Side-chain replacements in a minibinder against a DUF3168 domain-containing protein

A loop tyrosine marked the binding site on the target, a DUF3168 domain-containing protein. It lay between an acidic helix and a sheet bearing hydrophobic, polar and charged side chains. All structures and outcomes below were computational predictions, and none was tested experimentally.

Target sequence: MNEDNIYALLSPLAEGRVYPYVAPLGSDGKPSVSPPWIIFSIVDDVSADVLCGQAESRVSVQVDVYATTITESRSLRDLALASLKQLNPTEVVKIPGYEPDYRLYRATLDFKVTP

Starting binder, 80 residues: NEEEEELEELLKKLRKMNKEVRKFMRKYYKDEDGKKDGQKKYNKLRRFNFKKHGDIYQGYAKRWEKYLEKLAKKKEKEEQ

Structure prediction before any mutation:
Amino acid sequence: MNEDNIYALLSPLAEGRVYPYVAPLGSDGKPSVSPPWIIFSIVDDVSADVLCGQAESRVSVQVDVYATTITESRSLRDLALASLKQLNPTEVVKIPGYEPDYRLYRATLDFKVTP
Amino acid sequence: NEEEEELEELLKKLRKMNKEVRKFMRKYYKDEDGKKDGQKKYNKLRRFNFKKHGDIYQGYAKRWEKYLEKLAKKKEKEEQ
């Protein structure tokens, strides 16, 4: 499971404004796309295997939805989770937020996937 | 294929760089209501990570766009 797989699942959302790690940046160093947009990232997570010497590597995925309203950001985050269900996400965490640099609401989704 | 190898190396760096931000998030956020002080710290960590490694993030974004263009052209040729 990699960025290509996540992109393919999420790309129908936000009119295709779906990007890994960072939105496209303009010459001023700020995002050059209009909200809503979706950022996703993969975090390598060493297995939390507490009892044996075999560490199972688990992948963590973070999805950030940026939108002009709280309701839109959370609705689009829920659609993103639904689109990712075939990955069998576990330990799902939802974080509300606001990004002052963009003046946008942010709804974050974080989950783990066993590869 | 040198461009795909460069992209892979950048992805490994990006995956490691986000680790501390994620650890903080999972430690202090477990639900929709999020804690106000935790949100300020989380936002600071995200901004610091992005600013500290801005060249890596921008380099990756440019390579990712080229990669997607190549994938689209490859799929187009395979369908012909």

The binder used two helices and the loop between them. Helix 1 ran from target Glu3 and that tyrosine, Tyr21, across the sheet to target Asp110. Helix 2 returned past target Arg106 and Val22 to target Asp4 and Tyr7. Each mutant was made from the working design, meaning the best so far, and compared with it. Residues belong to the binder unless marked as the target's.

(1) Ala61Pro, in helix 2, was predicted to diminish binding. Ala61 had only grazed target Val22, and the mutant could not be placed reliably on the target. Proline lacks a backbone amide hydrogen and may have distorted the helix. The starting sequence remained the working design.

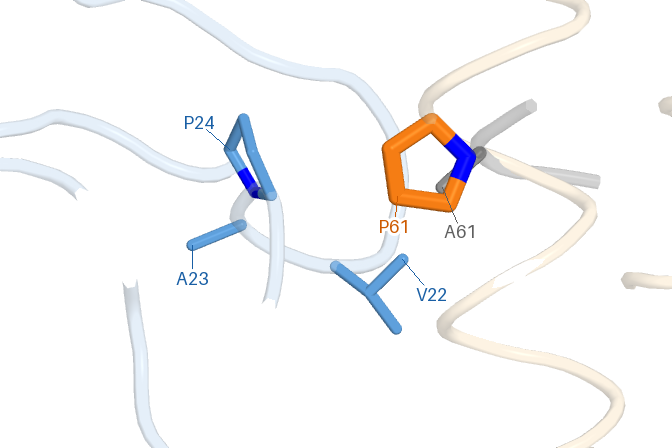
Ala61Pro is shown with the old side chain in gray, the new one in orange, and target Val22, Ala23 and Pro24 in blue. Only one of the repeated predictions is pictured each time, with dashes for its possible hydrogen bonds; the description keeps to bonds found in a majority of the models.

(2) Asn18Met in helix 1, with Tyr67His and Leu71Lys in helix 2, had a large positive predicted effect. Asn18 had scarcely reached target Tyr21, Ser41 and Val43, whereas the longer, nonpolar methionine packed against all three. His67 preserved the tyrosine's hydrogen bond and packing with target Asp4. Lys71 added packing and a salt bridge to that aspartate, where leucine had made no lasting contact. Tyr60 also gained contact with target Val22 and a hydrogen bond to the backbone of target Pro20. Fuller packing and charge pairing were both plausible contributors, but could not be separated. All three replacements were carried forward.

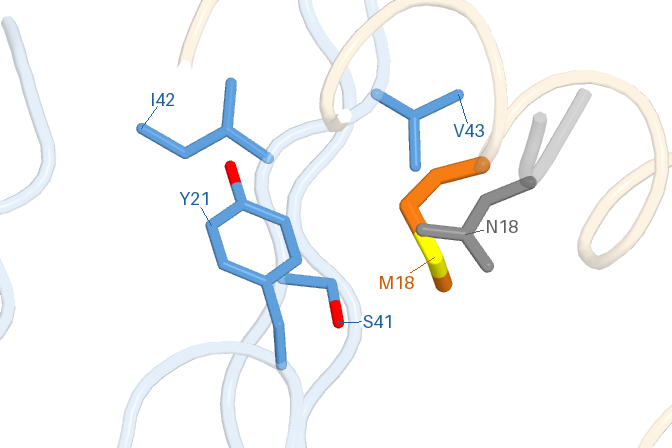
Asn18Met is shown with target Tyr21, Ser41, Ile42 and Val43.

(3) The helix 1 mutant Leu11Phe was inferior by the score. Leucine had rested against target Glu3, and phenylalanine kept this contact while also reaching target Tyr21. The contacts did not explain the decline, and Leu11 was retained.

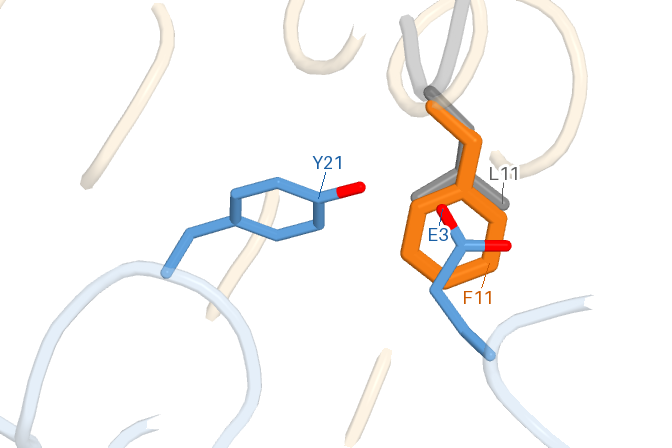
Leu11Phe is shown beside target Glu3 and Tyr21.

(4) Combining Met25Glu in helix 1 with Trp64Ile and Lys71His in helix 2 was predicted to diminish binding greatly. No dependable binding mode emerged, so only the old contacts offered clues. Met25 had lain against target Gln62, Ile95 and Asp110, the last of which could repel a glutamate. Trp64 had covered target Glu3, Asp4, Tyr7 and Pro20, a broad patch for isoleucine to fill. Histidine, being mostly neutral, would probably give up the salt bridge to target Asp4. The set was discarded.

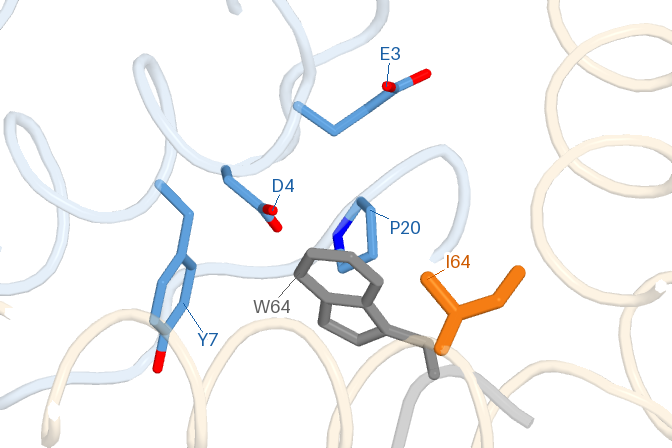
Trp64Ile is shown with target Glu3, Asp4, Tyr7 and Pro20.

(5) Tyr29Arg, in the binder's loop, left predicted binding essentially unchanged. Tyrosine had packed against target Ile95, and arginine lay across both target Val93 and Ile95, while Arg22 lost its packing with target Asp110. Arginine's aliphatic stem apparently substituted for the ring without net benefit. The working design kept Tyr29.

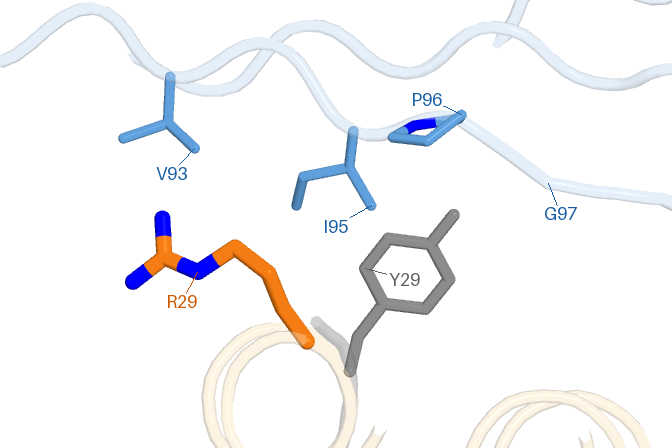
Tyr29Arg is shown alongside target Val93, Ile95, Pro96 and Gly97.

(6) Met25Arg, at the end of helix 1, was predicted to boost binding. Methionine had offered only packing, against target Gln62, Ile95 and Asp110. Arginine still packed against the latter two, and formed a hydrogen bond to target Gln62 and a salt bridge to target Asp110. Nearby, Lys19 gained contact with target Val43, and Arg22 lost packing with target Asp110. A long side chain with a positive tip seemed to suit this mixed greasy and acidic surface. Arg25 entered the working design.

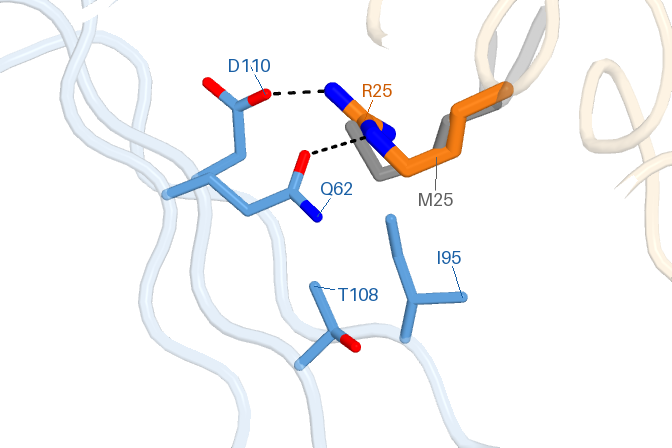
Met25Arg is shown with target Gln62, Ile95, Thr108 and Asp110.

(7) The mutant pairing Arg22Met in helix 1 with Tyr29Arg in the loop was far inferior by the score and was dropped. Met22 packed against target Val43 and Gln62 but lacked Arg22's hydrogen bond to target Ser60 and salt bridge to target Asp110. Arg29 now paired with that aspartate, Arg25 lost hold of it, and Arg26 bonded to the serine. Since Tyr29Arg alone had been neutral, removal of Arg22 was the likelier cause, although that earlier test preceded Arg25.

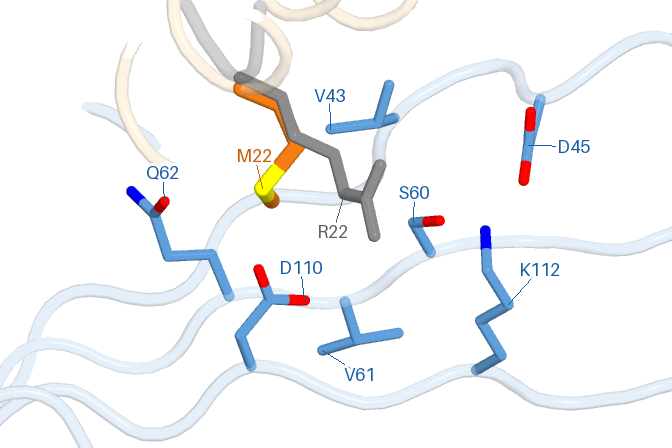
Arg22Met is shown with target residues including Val43, Ser60, Gln62 and Asp110.

(8) For Met18Thr and Lys19Arg in helix 1, together with Tyr42Trp in helix 2, the predicted effect was strongly negative. The short threonine still met target Val43 but no longer reached target Tyr21 or Ser41. Trp42 lost the tyrosine's hydrogen bond to target Gln62, and Arg15 and Arg22 each lost some packing. Arg19 added a hydrogen bond to the backbone of target Asp44, which apparently did not offset these losses. None of the three was kept.

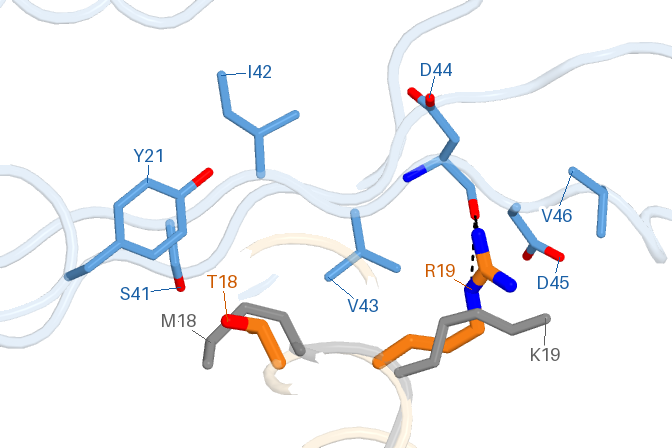
Met18Thr and Lys19Arg are shown with target Tyr21 and Ser41 through Val46.

(9) Gln39Glu, in helix 2, had a negative predicted effect. Glutamate added a charge with little change in shape, and like glutamine it touched target Gly97 and hydrogen-bonded to the backbone of target Tyr98. These unchanged contacts left the result unexplained. The working design stayed as it was.

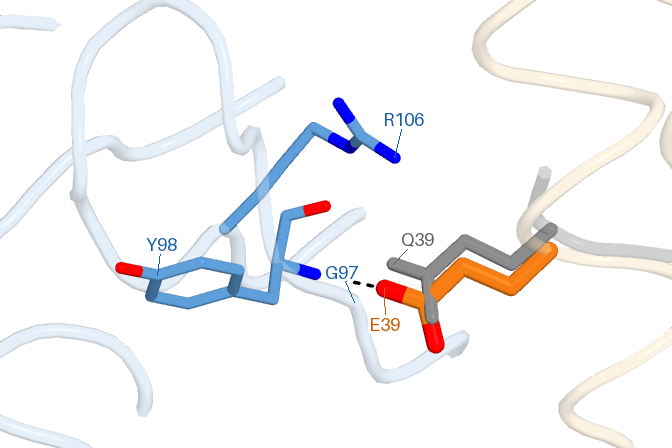
Gln39Glu is shown near target Gly97, Tyr98 and Arg106.

(10) Gln58Lys, also in helix 2, was predicted to diminish binding sharply. Gln58 had made no persistent contact, and lysine merely brushed target Leu25. Arg15 gained packing with target Asp44, but Tyr60 lost both its hydrogen bond to target Pro20 and its contact with target Val22. The cost may therefore have been indirect, arising from how helix 2 was seated. Gln58 was retained.

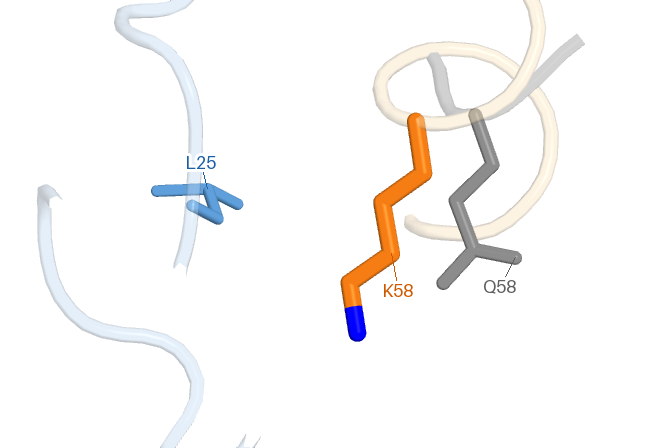
Gln58Lys is shown beside target Leu25.

(11) A large negative predicted effect followed the helix 2 replacements Arg46Tyr and Phe50Leu. Arg46 had formed a salt bridge with target Asp64 and a hydrogen bond with target Tyr66, while Phe50 had covered target Val22 and Leu25. Both new side chains made only glancing contacts, and Arg22 and Tyr60 each lost a hydrogen bond. Loss of the charge, of the broad nonpolar ring, or of both could have been responsible. The pair was rejected.

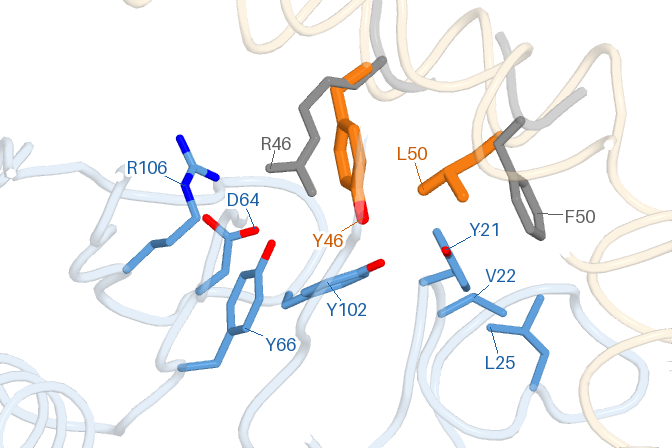
Arg46Tyr and Phe50Leu are shown with target residues including Val22, Leu25, Asp64 and Tyr66.

(12) With Arg22Gln in helix 1 and Arg47Asp and His67Tyr in helix 2, the mutant was markedly inferior by the score. Gln22 hydrogen-bonded to target Ser41 and Gln62, but arginine's links to target Ser60 and Asp110 were gone. Arg47 had paired with target Glu99 and Asp101, whereas Asp47 put a like charge beside the latter. Tyr67 engaged target Asp4 just as histidine had. The binder also shifted on the target. The lost salt bridges offered the simplest explanation, and nothing was carried forward.

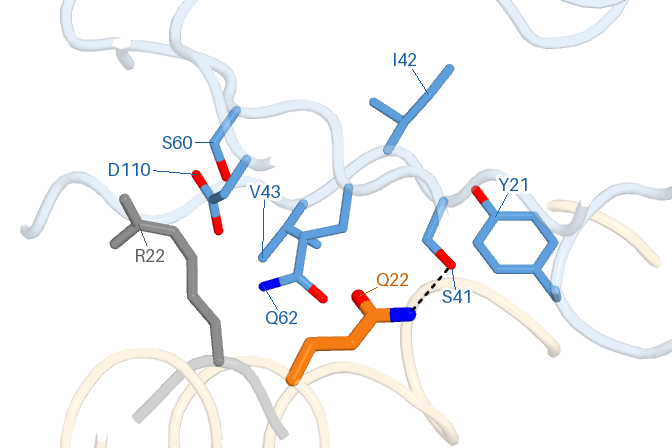
Arg22Gln is shown with target residues including Ser41, Val43, Ser60, Gln62 and Asp110.

(13) Gln39Tyr and His67Tyr, both in helix 2, were together predicted to diminish binding severely. The binder's position became too uncertain to assign new contacts. Tyrosine at position 67 had engaged target Asp4 in other designs, so suspicion fell on position 39, where a bulky ring might not fit against target Gly97 and Tyr98. That replacement was not tested alone, and neither was adopted.

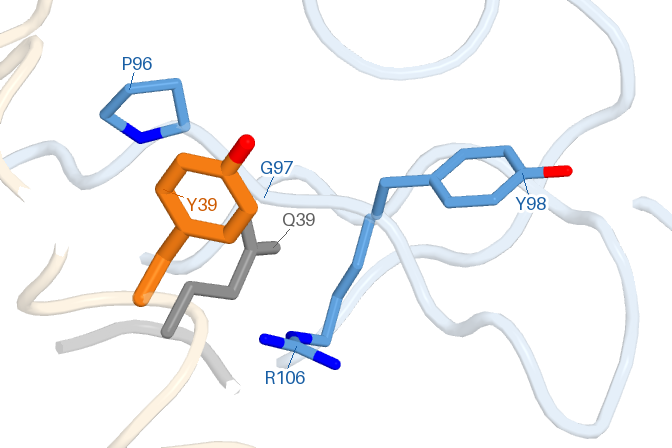
Gln39Tyr is shown with target Pro96, Gly97, Tyr98 and Arg106.

(14) The predicted effect of Met18Pro in helix 1 plus Arg47Tyr in helix 2 was strongly negative. Of methionine's three partners, proline kept only target Val43, and it may also have strained the helix. Tyr47 only skimmed target Asp101, forfeiting both of arginine's salt bridges. Gln39 also let go of target Gly97 and Tyr98. Either replacement could have done the damage, and both were discarded.

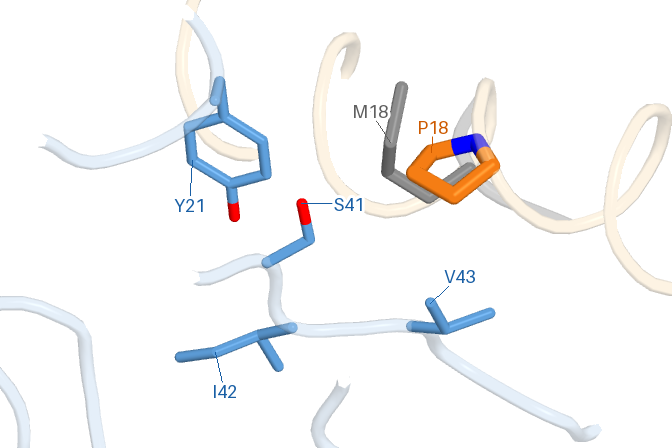
Met18Pro is shown with target Tyr21, Ser41, Ile42 and Val43.

(15) Arg15His in helix 1 and Arg46Val in helix 2 gave a mutant that was far inferior by the score. His15 hydrogen-bonded to target Tyr21 and the backbone of target Ile42, but lacked arginine's salt bridge to target Glu3. Val46 made no stable contact, leaving behind target Asp64 and Tyr66. Arg22 and Gln39 also lost hydrogen bonds. The new neutral contacts seemed a poor exchange for two charge pairs, and both arginines stayed.

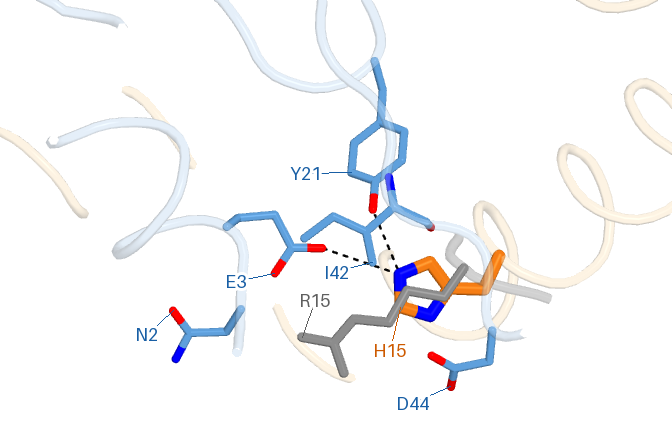
Arg15His is shown with target Asn2, Glu3, Tyr21, Ile42 and Asp44.

(16) Tyr29Arg in the loop and Gln39Glu in helix 2 were jointly predicted to boost binding. Arg29 again spanned target Val93 and Ile95. Glu39 left target Gly97 and Tyr98 to pack against target Ile95 and form a salt bridge with target Arg106. Arg25 gave up packing with target Ile95 and Asp110, settled against target Gln62 and paired with target Asp64. This brought it near target Arg106, whose like charge Glu39 may have offset. Singly, the replacements had been neutral (mutant 5, before Arg25) and negative (mutant 9), which suggested that their value depended on their neighbours. Both were kept.

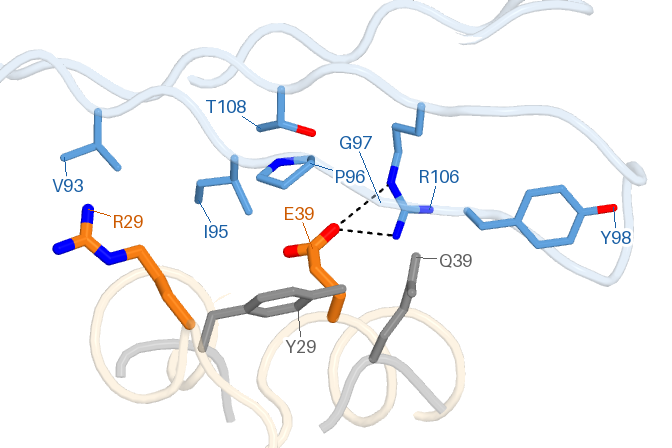
Gln39Glu and Tyr29Arg are shown with target residues including Val93, Ile95, Tyr98 and Arg106.

Mutant 16 was the best design overall and was far superior to the start by the score, with a confidently predicted interface. It carried Asn18Met, Met25Arg, Tyr29Arg, Gln39Glu, Tyr67His and Leu71Lys.

Final sequence: NEEEEELEELLKKLRKMMKEVRKFRRKYRKDEDGKKDGEKKYNKLRRFNFKKHGDIYQGYAKRWEKHLEKKAKKKEKEEQ

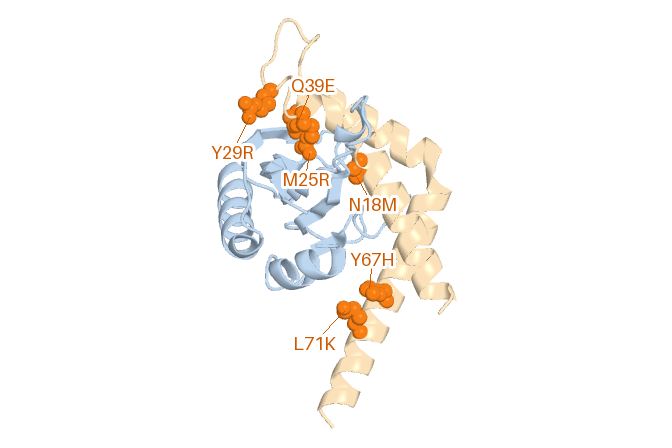
The final complex is shown with the target in pale blue, the binder in pale orange, and side chains differing from the start as orange spheres.

Overall, the predictions favored long, positive side chains facing the target's carboxylates: Arg15 at target Glu3, Arg22 and Arg26 at target Asp110, Arg25 at target Asp64, Arg46 and Arg47 around target Glu99 and Asp101, and Lys71 at target Asp4. Of these, only Arg25 was tested by a single replacement. An acidic residue at position 39, facing target Arg106, was favored only alongside Arg29.

The favored packing came from a long nonpolar side chain at position 18, spanning target Tyr21, Ser41 and Val43, and from the aromatic residues Phe50, Tyr57, Tyr60 and Trp64 over target Pro20 to Val22 and the acidic helix. The predictions disfavored helical prolines and combinations that removed salt-bridging arginines or shrank positions 18, 50 or 64. They also disfavored Phe11 and Lys58, so neither an added contact nor a peripheral position made a replacement safe.